Side chains at the interface of a minibinder and a nuclear transport factor 2 family protein

Let us begin with a glutamate, which projects from a helix of our target beside a patch of nonpolar side chains. The target is a nuclear transport factor 2 family protein from Mycobacteriales, and facing it is a 91-residue minibinder. Every structure and binding outcome here is a computer prediction, not a measurement.

The target sequence: MTRSTADNQEVVRRFLASLERLDIPALRELITDDFSWTVPGGLSISGTYEGKSAFENQFLVGAAELFATGTLTFDIKHLFAEGEVVVAEYTGTGKSATTGKPYRNHYCVIFHVRNGKIELGREYMDTAHVAEALLADSPA

The starting binder: SLLEFLEDASEYAQSLDTAEEAEKFFEEVRRVKNKKYRKIAVKALDKYERDLGGDANAGQILLHFHAELRRLAKKERRRLGLPANGRSRRR

Structure prediction before any mutation:
């Protein structure tokens, strides 16, 4: 069953709202069983997290580790939808738990929404800022 | 050892899927027999229950607790002169 582009945009909007709170139960309801999430570049956290378990236990735990609790906030600029694809443009702000530095990044994420749930997300953002703000104390 | 405790607890937290399992785990943390380890873990757990507020669900609390256990394990590895990511040499 094909859902409307407005329905797909709403699923992505709810996903981003849940993600900024790191709300695993809410996120779990919005993703497919074969869900994948891709972080670009050559960072220590880069790659594709395949399946709910990798997303929850590696990616989301990693996010909780890197950001000071309760500081991650998304500000959605645009949601564009065509068929099952939604492209989200948003800024993400927070405070690094690793370095204490402010984090502010510009995101473009490609989502694939199928039957009211997200099948995948692929991030595009400033990986240099990620490395400097969130990962700089990791090598110590 | 403290490191084994932290890594075992982190691995166990990773295996949990439900609010009931998470809440049961939180109770087990408060009953850990080793006094030093219990104090460290309870402090970490109480911090996130407090910091997330009364609206936080057990899954949110578990996520942050798991992340704190990983952070504490990395800190302990650094104190011991071990690799931060837990790698051991393959034989």
């Amino acid at each position: 069953m094909t859902r409307s582009t407005a329905d797909n945009q709403e699923v992505v909007r709810r996903f981003l709202a849940s993600l900024e709170r790191l709300d695993i139960p809410a996120l779990r309801e919005l993703i497919t069983d074969d869900f994948s999430w891709t972080v670009p570049g050559g960072l220590s956290i880069s790659g594709t997290y395949e399946g709910k378990s990798a997303f929850e236990n590696q990616f989301l735990v990693g996010a909780a580790e890197l950001f000071a609790t309760g500081t991650l906030t998304f500000d959605i600029k645009h949601l564009f939808a065509e068929g099952e694809v939604v492209v989200a443009e948003y800024t993400g702000t927070g405070k690094s738990a690793t370095t204490g530095k402010p984090y502010r990044n510009h995101y473009c994420v490609i989502f694939h929404v199928r039957n009211g749930k997200i099948e995948l997300g692929r991030e595009y953002m400033d990986t240099a800022h990620v490395a400097e703000a969130l990962l700089a104390d990791s090598p110590a | 050892s403290l490191l084994e405790f932290l890594e075992d607890a982190s691995e166990y937290a990773q295996s949990l899927d439900t609010a009931e399992e998470a809440e049961k785990f939180f109770e087990e943390v408060r009953r850990v027999k080793n006094k030093k380890y219990r104090k460290i873990a309870v402090k970490a757990l109480d911090k996130y229950e407090r910091d997330l507020g009364g609206d936080a669900n057990a899954g949110q609390i578990l996520l942050h607790f798991h992340a704190e256990l990983r952070r504490l394990a990395k800190k302990e590895r650094r104190r011991l002169g071990l690799p931060a990511n837990g790698r051991s040499r393959r034989r």

That glutamate is target Glu65, and the patch consists of Leu22, Ile24, Leu60, Val61 and Ala64. The binder lays its fourth helix across both. We compare each variant with the parent sequence, meaning the best design up to that point.

1. We start with R70H, in the fourth helix, which is predicted to bind more weakly. Binder Arg70 lies against target Val61 and forms a salt bridge with Glu65. The shorter histidine manages only a hydrogen bond to Glu65, the binder shifts, and its Arg71 lets go of the Glu65 backbone. Reach and charge probably both matter, and arginine stays.

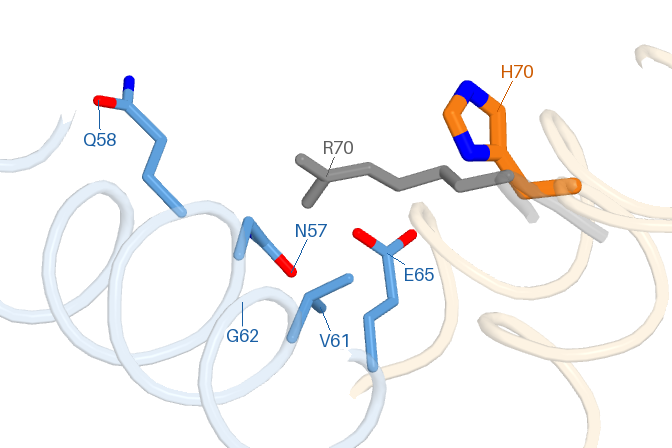
R70H near target Val61 and Glu65, with the old side chain gray, the new one orange and target residues blue. Only one of the repeated predictions is pictured each time, with dashes for its possible hydrogen bonds; only those that persist from model to model count as bonds in the text.

2. A73V, further along the same helix, is predicted to be harmless. Neither alanine nor valine makes lasting contact with the target, so the extra bulk presumably has nothing to act on. The parent sequence is unchanged.

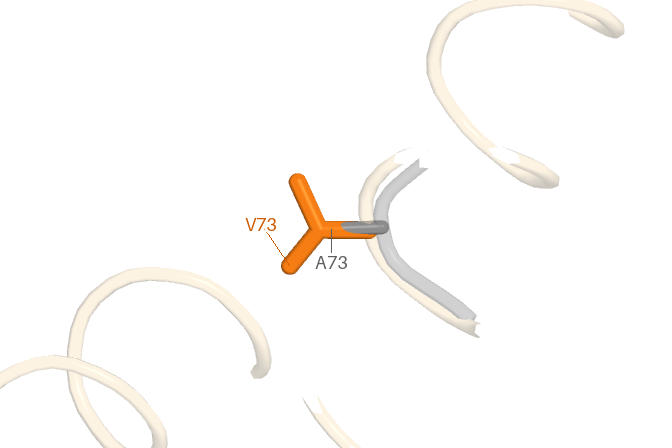
A73V, with no target residue near enough to be drawn.

3. In the third helix, Y48V is predicted to be helpful. Tyrosine rests on target Thr69, whereas valine only grazes it. Binder Asp51 now settles against Thr69, although binder Asn57 loses touch with target Pro25. Perhaps removing the large ring lets this helix sit more comfortably. We carry Y48V forward.

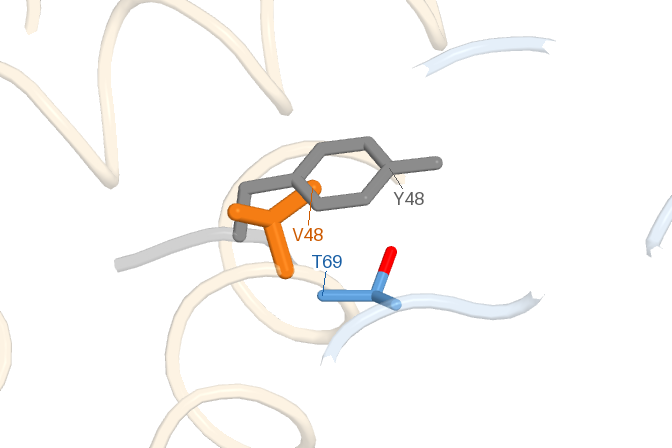
Y48V beside target Thr69.

4. With G59L, early in the fourth helix, the design is predicted to bind more tightly. Glycine has no stable contact, while leucine covers target Pro25, a plausible nonpolar match. Binder Asn57 also returns to Pro25, and binder Asp17 gains a salt bridge to target Arg28, though it approaches the similarly charged Glu56. G59L joins the parent sequence.

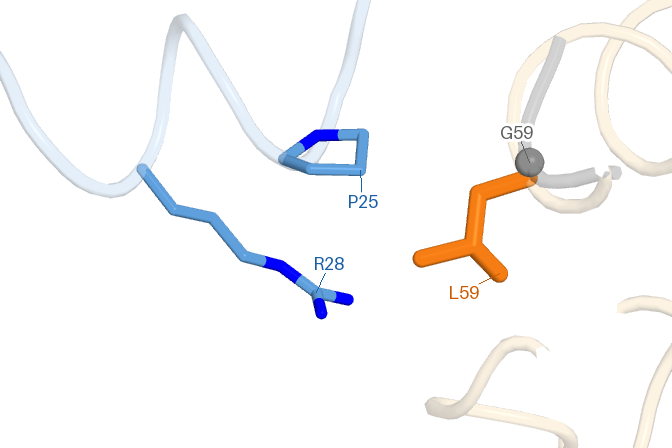
G59L with target Pro25 and Arg28.

5. L63V, in the fourth helix, leaves predicted binding about the same. Binder Leu63 spans the target's whole nonpolar patch. Valine keeps Leu22, Leu60 and Val61 but gives up Ile24 and Ala64. A smaller hydrophobic group apparently suffices, but it offers no advantage, so leucine remains.

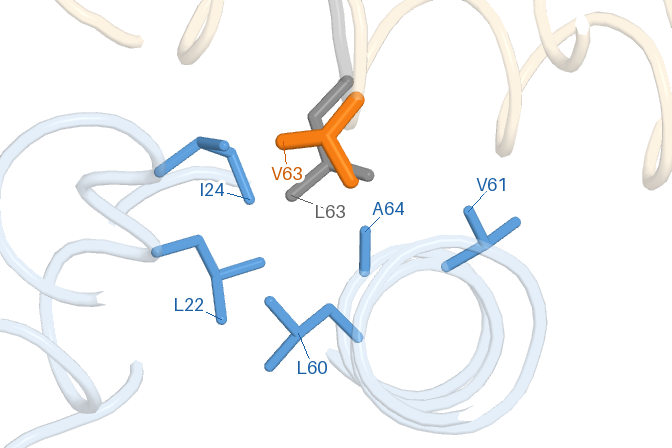
L63V among target Leu22, Ile24, Leu60, Val61 and Ala64.

6. Next is K74N, a substitution predicted to be harmful. Binder Lys74, late in the fourth helix, forms a salt bridge with target Glu65. Asparagine is shorter and neutral, and finds no regular partner. The lost charge pair is the likely cost, and we keep lysine.

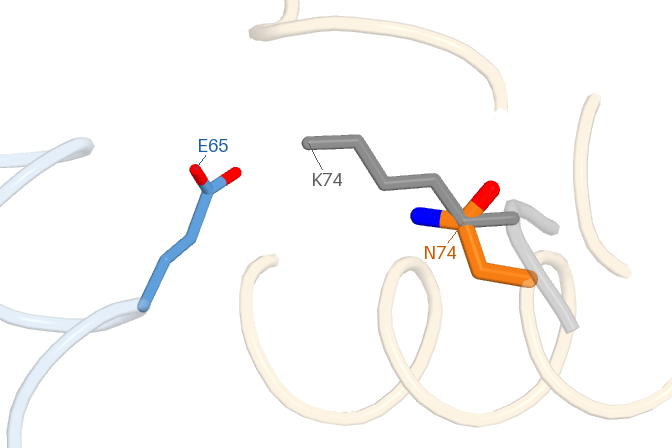
K74N and target Glu65.

7. The L63R variant is predicted to bind far more weakly. Of the target patch that leucine covers, arginine touches only Ile24, and a new contact between binder His64 and target Leu22 does not make up for it. A charged group gives up its water reluctantly, which probably makes it a poor partner for this greasy surface.

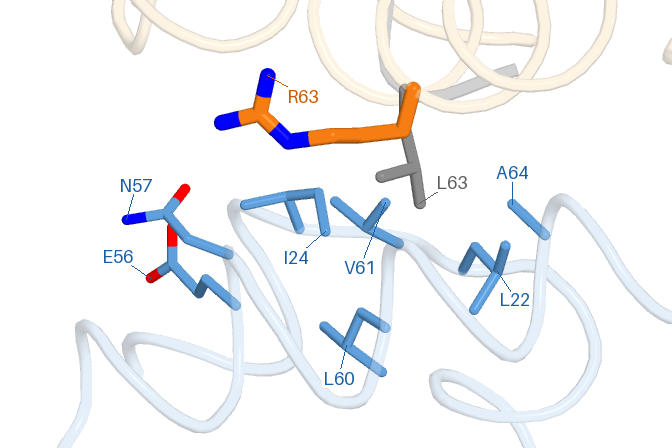
L63R with target residues including Leu22, Ile24, Leu60 and Val61.

8. A67L, one turn along the helix, is predicted to be very harmful. Leucine meets the same target residues as alanine, Ala64 and Glu65, but the binder moves. Its Asp17 loses a backbone hydrogen bond with target Arg28, and its Asn57 leaves Pro25. The inference is that the helices sit too close here for a bulky side chain.

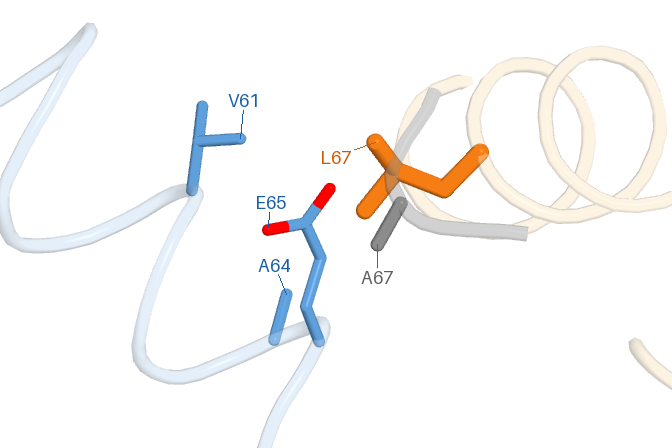
A67L facing target Val61, Ala64 and Glu65.

9. For L59D, the prediction is weaker binding. Aspartate still touches target Pro25, but offers a carboxylate to a ring that seems better served by leucine's hydrocarbon. Binder Asp17 also loses its salt bridge and backbone hydrogen bond with target Arg28, which may add to the cost. Leu59 is retained.

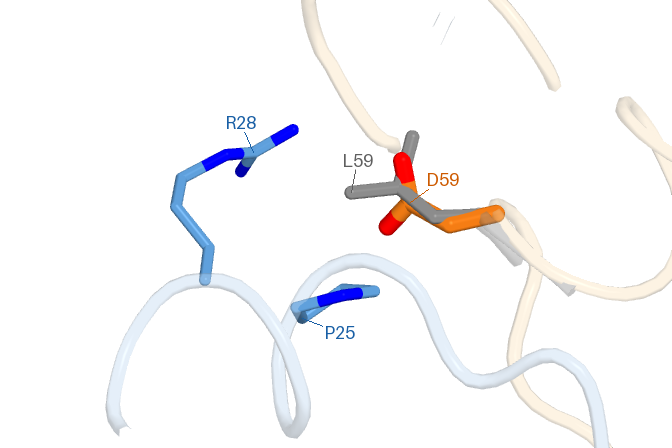
L59D with target Pro25 and Arg28.

10. R71Y, in the fourth helix, is predicted to be harmful. Binder Arg71 donates hydrogen bonds to the backbone of target Ala64 and Glu65, and leans on Glu65 and Ala97. Tyrosine holds none of these contacts, and the binder changes position. A rigid ring probably cannot reach the backbone carbonyls as a long, flexible arginine does.

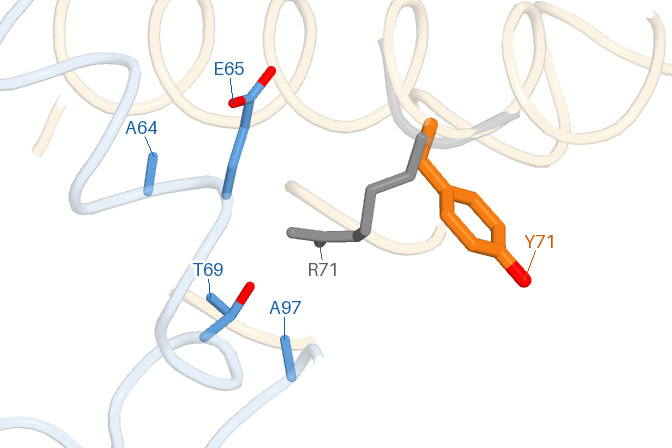
R71Y near target Ala64, Glu65, Thr69 and Ala97.

11. Now take N57E, in the loop before the fourth helix, which is predicted to bind much more weakly. Binder Asn57 hydrogen-bonds to target Asp23 and lies against Pro25. Glutamate loses both interactions and puts its negative charge next to that of Asp23, while binder Gln60 stops packing there. Repulsion is a likely part of the penalty.

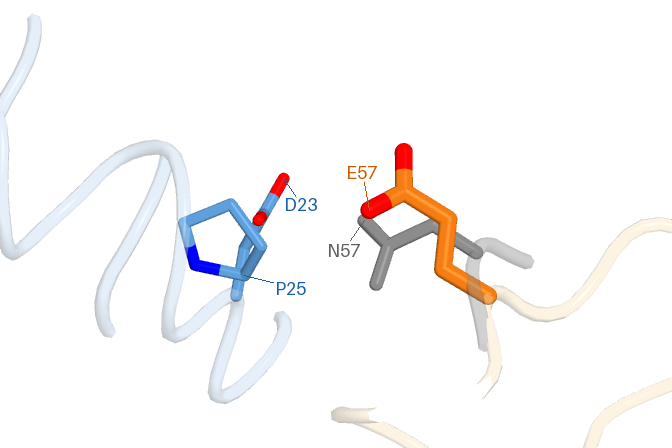
N57E beside target Asp23 and Pro25.

12. At the binder's tail, R90T is predicted to make no real difference. Neither arginine nor threonine consistently touches the target, which suggests that this charge contributes little to the interface. We stay with the parent sequence.

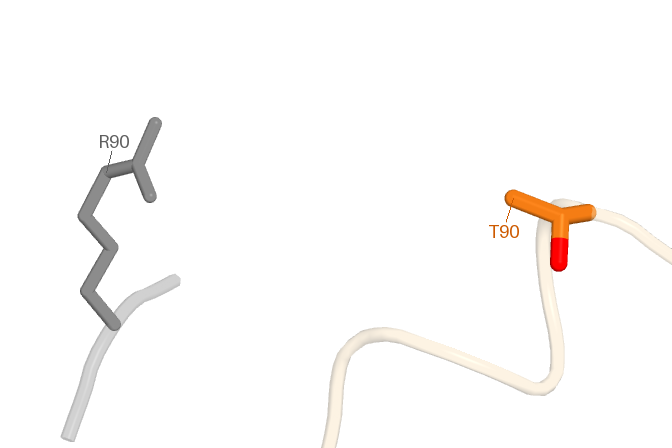
R90T, with the old binder laid onto the new pose and no target residue close enough to be drawn.

13. N57R is predicted to weaken binding. Arginine keeps the contact with target Pro25 and replaces asparagine's hydrogen bond to Asp23 with a salt bridge, so the contacts alone do not explain the loss. Since both glutamate and arginine fall short, this loop position may prefer a compact, neutral side chain.

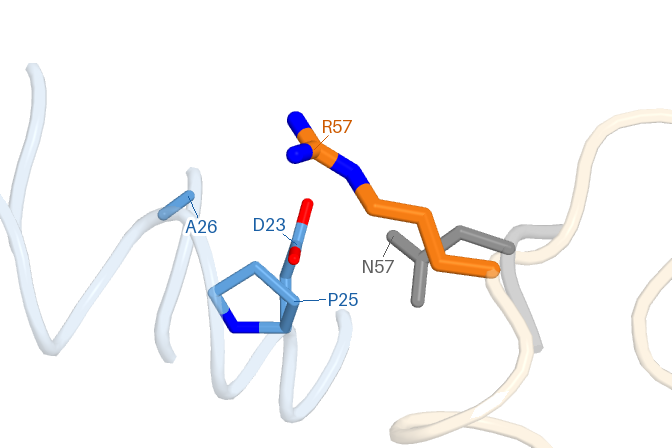
N57R with target Asp23, Pro25 and Ala26.

14. Back in the third helix, V48H is predicted to be harmless. Where valine just brushes target Thr69, histidine forms a hydrogen bond to it, and binder His64 gains one too. These bonds may only repay the cost of displacing water. Val48 stays in the parent sequence.

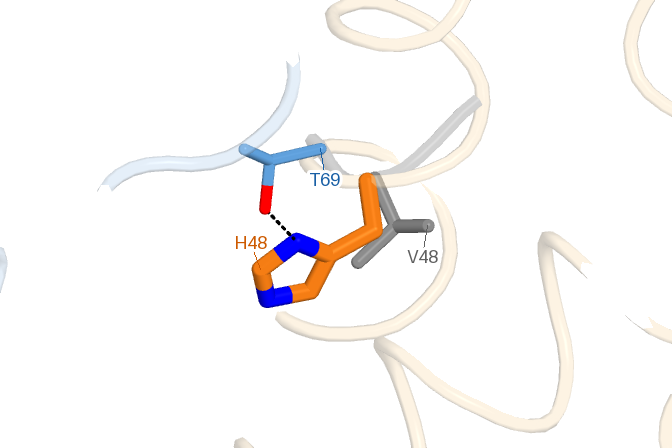
V48H beside target Thr69.

15. Much weaker binding is predicted for L63Q. Glutamine touches target Ile24 and hydrogen-bonds to the backbone of Leu60, but abandons most of leucine's nonpolar packing. Hydrogen bonds from binder Asp17 to target Arg28 and from binder Asn57 to target Asp23 disappear, although binder Gln14 gains one to the backbone of the target's own Asn57. Taken with valine and arginine, this points to a need for hydrophobic character at position 63.

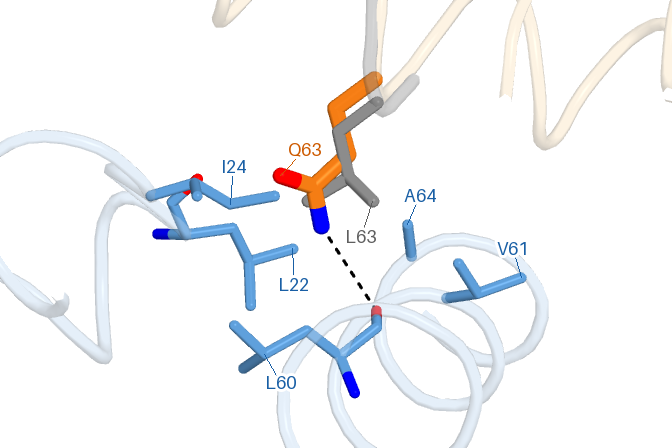
L63Q among target Leu22, Ile24, Leu60, Val61 and Ala64.

16. The R71F variant is predicted to bind more weakly. Phenylalanine scarcely reaches target Glu65, and its ring cannot donate the hydrogen bonds that arginine gives to the target backbone. As with tyrosine, losing those bonds is the probable cause, and Arg71 remains.

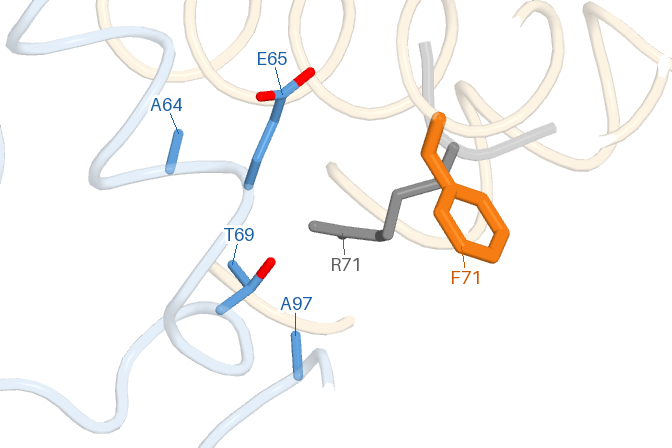
R71F near target Ala64, Glu65, Thr69 and Ala97.

17. H64Q, in the fourth helix, is predicted to be helpful. Binder His64 rests against target Ala64 and Thr69. Glutamine gives up the alanine but stays on Thr69 and adds a hydrogen bond to it. Histidine can also bond there, as in the V48H variant, without a gain, so the benefit may lie in a better fit of the flexible amide. We keep H64Q.

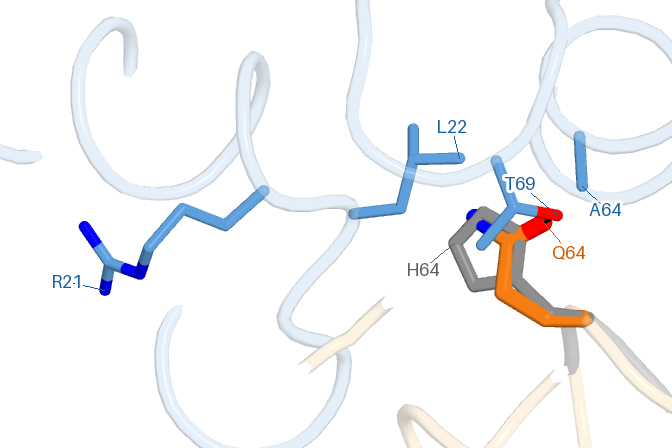
H64Q with target Arg21, Leu22, Ala64 and Thr69.

The best design therefore combines Y48V, G59L and H64Q. It is predicted to bind far more tightly than the starting binder, and its interface is modelled with confidence.

Its sequence: SLLEFLEDASEYAQSLDTAEEAEKFFEEVRRVKNKKYRKIAVKALDKVERDLGGDANALQILLQFHAELRRLAKKERRRLGLPANGRSRRR

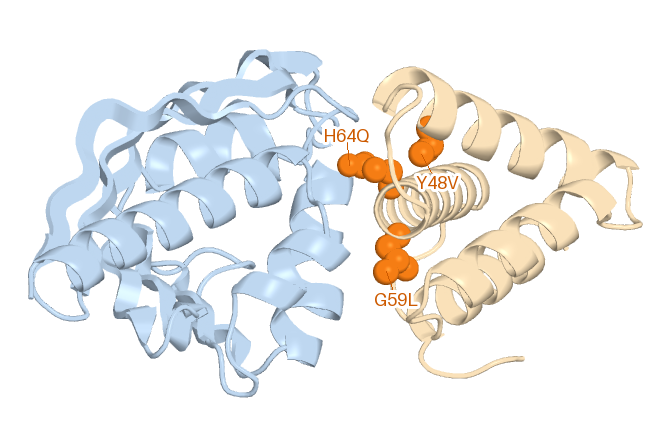
The final complex, with the target pale blue, the binder pale orange and side chains that differ from the start as orange spheres.

So what does this target want from a binder? At the centre, the predictions favor a helix with hydrophobic side chains: leucine or valine at binder position 63 for the nonpolar patch, and leucine at 59 against target Ile24 and Pro25. They favor a small alanine at 67, where the helices meet. Around target Glu65, they favor binder Arg70 and Lys74 for salt bridges and Arg71 for hydrogen bonds to the target backbone. At the edges they favor neutral amides, with binder Asn57 facing target Asp23 and binder Gln64 facing target Thr69, along with valine or histidine over tyrosine at binder position 48.

Binder positions 73 and 90 tolerate the substitutions tried. What the predictions advise against is a polar or charged side chain at 63, bulk at 67, a long charged residue at 57, an acid at 59, an aromatic ring at 71, and trading the positive charge at 70 or 74 for a shorter, largely neutral side chain.